The target was the nitrate reductase molybdenum cofactor assembly chaperone from Pseudomonadota: MTTSEQETVERLMCWARLWSPLAEDADHDASWTHLELPGVFAALRNQFWNAFHVGNPQPRLPLLLHVLLQREGTSVREEMIRVAQYLELESSDKRLPPDHLAPVCEMLAMALDEDEAVLVDGLMERYLAPWLAKARAEADADLLPVLERFQQDLPH

The starting design was a 92-residue minibinder: MDLLKILKRFKLPEIIFVEIDLPEGIKVHQIVMPESIEEAAKQIEEILENYGISLKDAKVEYNKKLNTITFITEDAKVTLLWSGLEEIEEEQ

Predicted complex (target, then binder):
Amino acid sequence: MTTSEQETVERLMCWARLWSPLAEDADHDASWTHLELPGVFAALRNQFWNAFHVGNPQPRLPLLLHVLLQREGTSVREEMIRVAQYLELESSDKRLPPDHLAPVCEMLAMALDEDEAVLVDGLMERYLAPWLAKARAEADADLLPVLERFQQDLPH
Amino acid sequence: MDLLKILKRFKLPEIIFVEIDLPEGIKVHQIVMPESIEEAAKQIEEILENYGISLKDAKVEYNKKLNTITFITEDAKVTLLWSGLEEIEEEQ
Repeated sequence: MTTSEQETVERLMCWARLWSPLAEDADHDASWTHLELPGVFAALRNQFWNAFHVGNPQPRLPLLLHVLLQREGTSVREEMIRVAQYLELESSDKRLPPDHLAPVCEMLAMALDEDEAVLVDGLMERYLAPWLAKARAEADADLLPVLERFQQDLPH
Repeated sequence: MDLLKILKRFKLPEIIFVEIDLPEGIKVHQIVMPESIEEAAKQIEEILENYGISLKDAKVEYNKKLNTITFITEDAKVTLLWSGLEEIEEEQ
């Protein structure tokens, strides 16, 4: 694995932490800085939380992939479980659904680390690229730098 | 069957994802992060009331592989994604 690919894997793991509603504020702050996002996470924290996790009446940019993509949830979650099994990736606590963007970023990082190019392309084409296209179309202007950086950090 | 009685069978998770599938492909998504099973049931019931959904006559399905509890009514499907779905063990 090249140095550039190693950096991509490391950044995807930072994205997994940033996308997780279960990470502590200190982890969000550290990930924000490491990803070189503008400003500090604390300044955007409430808007980030309301857009991605708990909004009123609901989040505008849900991080469950099947929700934003308007697909059947059981089938998407079952596919993500099969991907995780193929990669021998085990979450110690399984606290998030398998089609949440945080564990999907972890799966993508592992697929890249293991040189699983067909799986990387599949995850990107079926899930991440379409999700990102919808998210960018619907996001508030203040959140676009987050989504644009995420797009830059994803594998080609 | 009431929601609290169902939820008391399981260990309290840090987070529950609440999905509501409505007619015409409308999907609603919320998160609750409860401090007790009683609070979880109350928060979920409040979400469902906002959308006019009753679970009183719902068919209940469990999926241990996906960590979900699904309630199916005539007009809605409500799925609770229960992070780390584990039943409370009883000793007799």

The site consisted largely of target loops, with some helical residues alongside. The binder's first two strands lay against a nonpolar surface that included target V54, P62, L64, V67, L96 and P97, while target R77 and R95 offered positive charges for salt bridges. All structures and changes in binding described here were computed, not measured. Each round tested one mutation against the parent sequence, the best design up to that point.

Round 1 introduced F17Y, and the complex was predicted to form about as readily as before. On the binder's first strand, F17 lay against target L64, L96, P97 and H100. Tyrosine kept these contacts and added a hydrogen bond to H100, which brought no evident benefit, so the parent sequence kept phenylalanine.

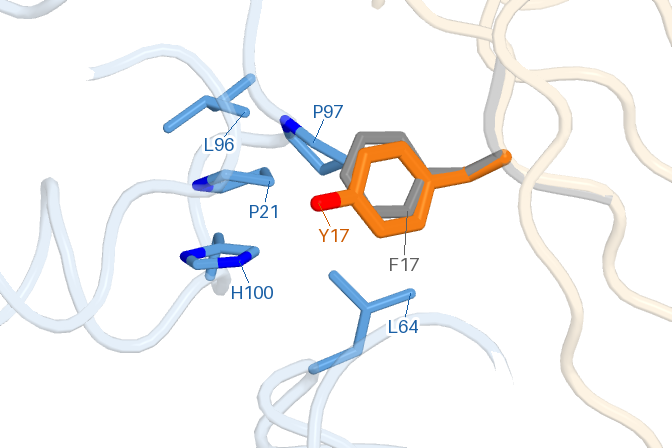
F17Y beside target L64, L96, P97 and H100, with the old side chain in gray, the new one in orange and target residues in blue. In every panel, a dashed line is a polar contact in that particular model; some don't hold up in repeat predictions, and the text doesn't count them.

Round 2 tried E14I: predicted binding deteriorated sharply. The binder's loop residue E14 had formed a salt bridge with target R95, whereas isoleucine could only rest against the arginine. Binder K27, K65 and L66 also lost contacts. The missing charge pair was the likeliest cause, and the mutation was discarded.

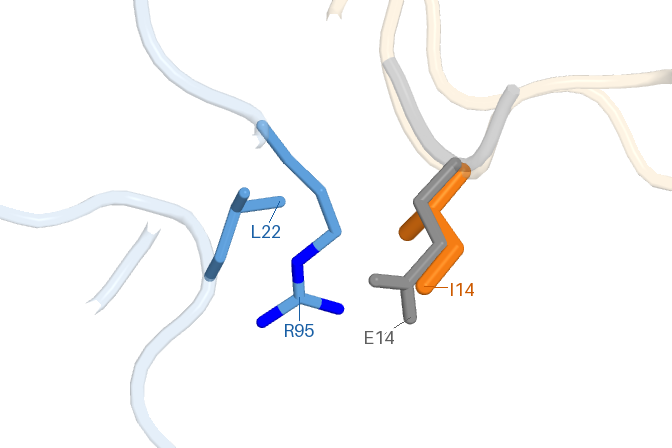
E14I with target L22 and R95.

In round 3, modelled binding under F17M was greatly impaired. Methionine still reached target L64, P97 and H100 but no longer L96, and binder K27, K65 and L66 again lost contacts. Since tyrosine had been tolerated, this patch seemed to need the broad face of an aromatic ring. F17 stayed.

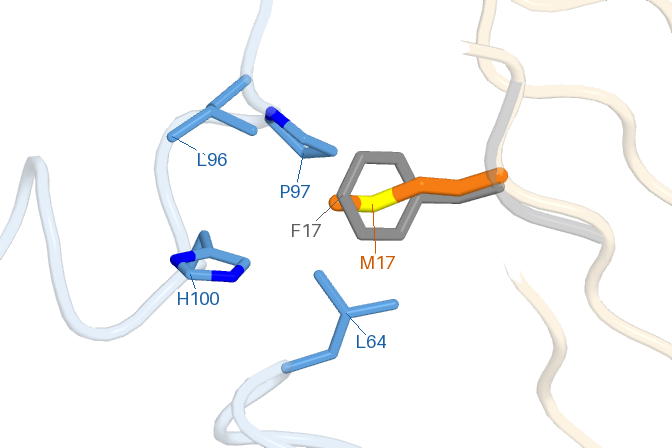
F17M among target L64, L96, P97 and H100.

Round 4 evaluated H29M, and the computed verdict was beneficial. On the binder's second strand, H29 made a backbone hydrogen bond to target Q58 and touched P62, L64 and V67. Methionine kept all of these and also reached target P59, while binder K27 gained contact with target H66 and binder Q30 with target V54. A flexible, nonpolar chain probably fitted this hydrophobic surface better than a polar ring. H29M entered the parent sequence.

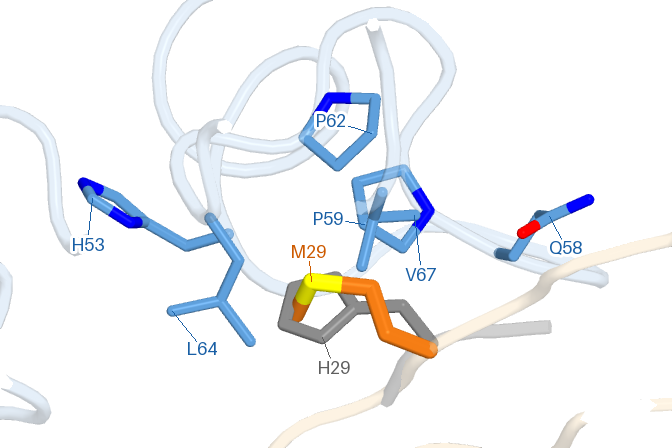
H29M with target Q58, P59, P62, L64 and V67.

E39Q, in round 5, likely left complex formation unaffected, according to the prediction. This position on the binder's second helix made no lasting contact with the target as either glutamate or glutamine, so its charge apparently mattered little. The mutation was not kept.

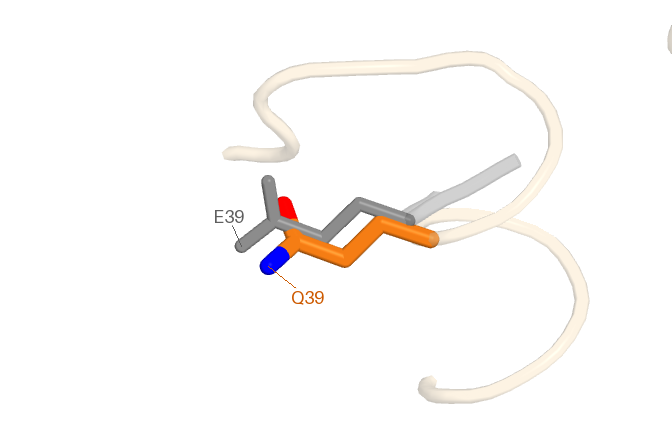
E39Q, with no target residue near enough to be drawn.

With M29F in round 6, the complex was predicted to form far less readily. Phenylalanine retained the backbone hydrogen bond to target Q58 and the contacts with P59, P62, L64 and V67, so the contacts did not explain the drop. A bulky, rigid ring may have fitted poorly where methionine could bend. M29 remained.

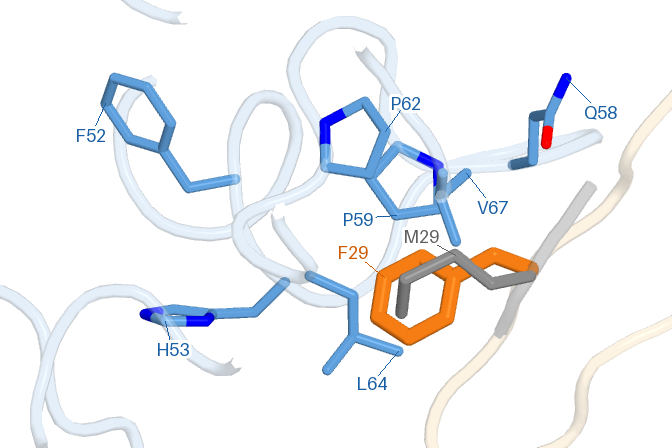
M29F with target Q58, P59, P62, L64 and V67.

Round 7 tested Y51F: predicted binding held steady. Y51, on the binder's second helix, only grazed target P57 and Q58. Without the hydroxyl, the ring settled against P57, but this peripheral contact seemed to add little, and the parent sequence was unchanged.

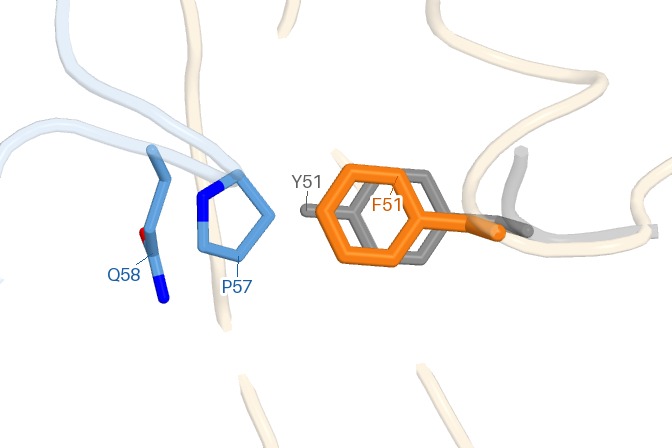
Y51F near target P57 and Q58.

In round 8, modelled binding under E19K was severely impaired. E19, on the binder's first strand, had formed a salt bridge with target R77 and a hydrogen bond to H66, while touching L64. With lysine, the binder adopted a different pose, in which the new side chain paired with target D113 and E114. A positive charge facing R77 plausibly destabilized the original arrangement, and the new salt bridges did not compensate. E19 was retained.

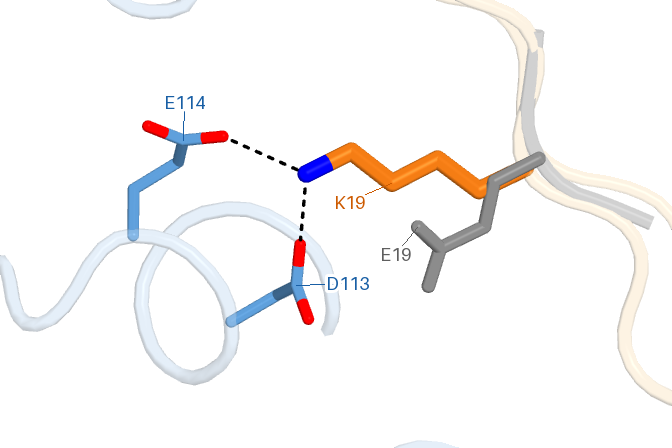
E19K with target D113 and E114, the old binder laid onto the new pose.

Round 9 assessed I31T, which was computed to be inconsequential. On the binder's second strand, isoleucine rested against target H53 and V54, whereas threonine hydrogen-bonded to the H53 backbone. Binder Y51 gained a hydrogen bond to target Q58, but binder M29 lost its own bond to that residue and its contact with target P59. Gains and losses may have cancelled, and I31 stayed.

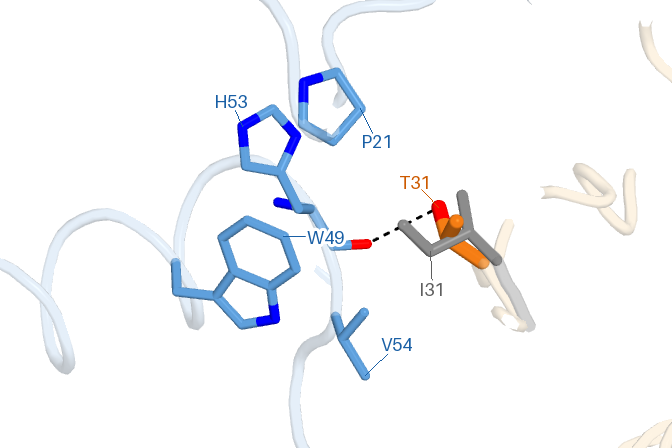
I31T with target W49, H53 and V54.

V28A, in round 10, was predicted to leave complex formation essentially unaffected. Valine on the binder's second strand leaned on target Q58, which the shorter alanine scarcely reached. That side-chain contact therefore appeared dispensable, although the parent sequence kept valine.

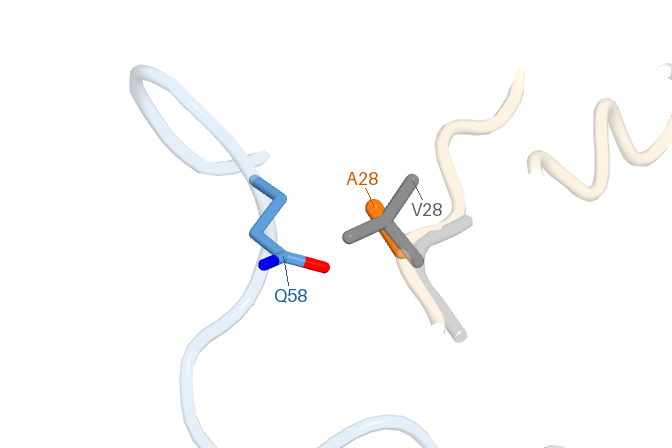
V28A beside target Q58.

When the binder underwent M29N in round 11, the complex was expected to form less readily. Asparagine preserved the backbone hydrogen bond to target Q58 and still met V67, but let go of P59, P62 and L64. The contacts that binder K27 and Q30 had gained with methionine also disappeared. A short, polar amide was probably unable to cover this nonpolar surface, and the mutation was dropped.

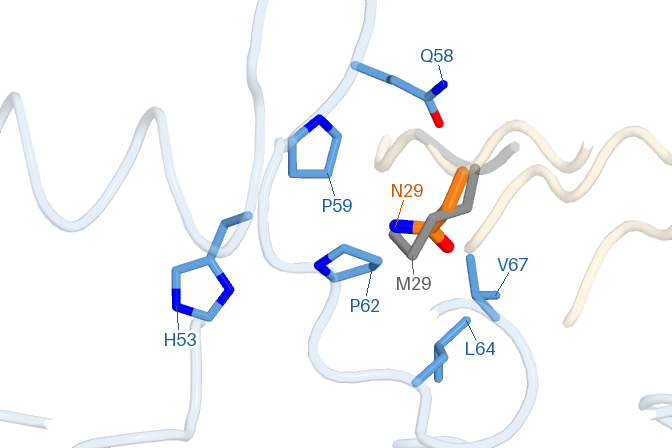
M29N with target Q58, P59, P62, L64 and V67.

Round 12 brought P23K: computed binding stayed level with the parent sequence. Neither proline nor lysine at this position on the binder's first strand engaged the target consistently, so the added charge seemed to find no partner. P23 was kept.

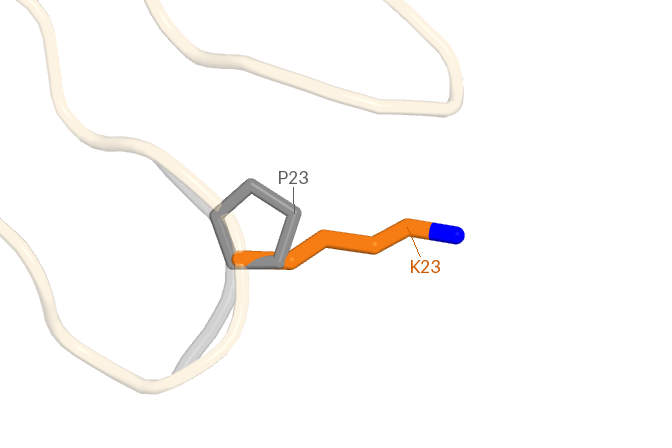
P23K, with no target residue close enough to show.

In round 13, modelled binding under L81Y was greatly improved. On the binder's fifth strand, leucine had touched target R77 and P97. Tyrosine lay against target L96 and P97 and hydrogen-bonded to the backbone of K94 and L96. Elsewhere, binder I15 gained contact with target R95, and binder E19 lost its hydrogen bond to target H66. The ring probably supplied packing while holding its hydroxyl within reach of the loop's backbone. L81Y joined H29M in the parent sequence.

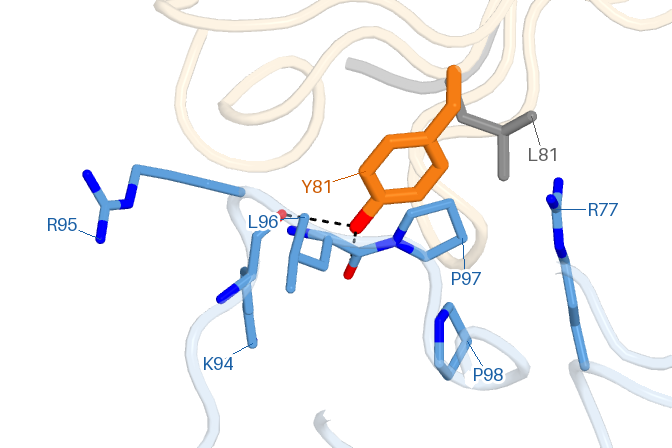
L81Y with target R77, K94, L96 and P97.

Round 14 examined Y81I, and the computed verdict was strongly detrimental. Isoleucine touched target R77 and P97, as leucine had, and could not form tyrosine's hydrogen bonds. Binder E19 regained its bond to target H66, but binder I15 parted from target R95 and binder K27 lost its bond to target R71. This supported the inference that aliphatic packing alone could not replace tyrosine, which stayed.

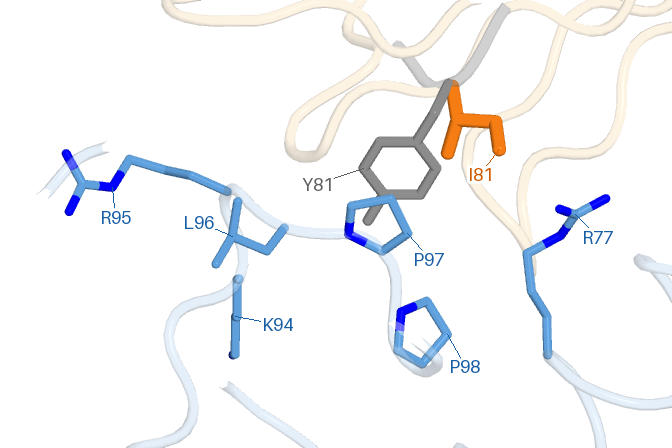
Y81I with target R77, K94, L96 and P97.

K27Q, in round 15, was predicted to make little difference to complex formation. On the binder's second strand, lysine lay along target H66, V67, Q70 and R71 and hydrogen-bonded to the R71 backbone. Glutamine gave up the packing but kept that bond and added one from its own backbone to target Q70, apparently an even trade. It was not carried forward.

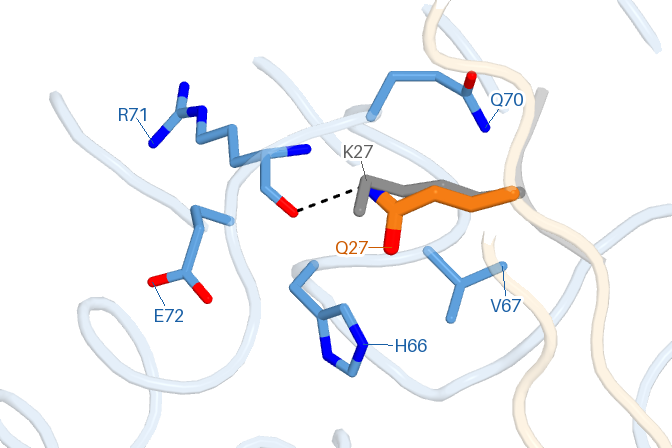
K27Q with target H66, V67, Q70 and R71.

The best design overall carried H29M and L81Y, and was predicted to bind far better than the start, with a confidently modelled interface: MDLLKILKRFKLPEIIFVEIDLPEGIKVMQIVMPESIEEAAKQIEEILENYGISLKDAKVEYNKKLNTITFITEDAKVTLYWSGLEEIEEEQ

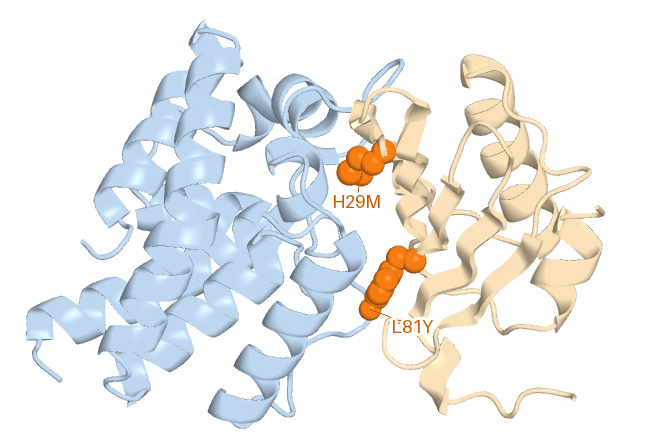
The whole final complex, with the target in pale blue, the binder in pale orange and the side chains of binder M29 and Y81 as orange spheres.

Against this target, the predictions favored a binder that covered the nonpolar surface and paired with the nearby arginines. They preferred tyrosine at binder position 81, reaching the backbone of target K94 and L96, and flexible methionine at 29, spread across target P59, P62, L64 and V67. They also favored an aromatic ring at binder position 17, either phenylalanine or tyrosine, and glutamates at 14 and 19, facing target R95 and R77 respectively.

The binder changes they disfavored were trading the charge at 14 for isoleucine, reversing the charge at 19, replacing the ring at 17 or 81 with a nonaromatic chain, and placing phenylalanine or asparagine at 29. Binder positions 23, 27, 28, 31, 39 and 51 each tolerated the one mutation tried there, but offered no predicted gain.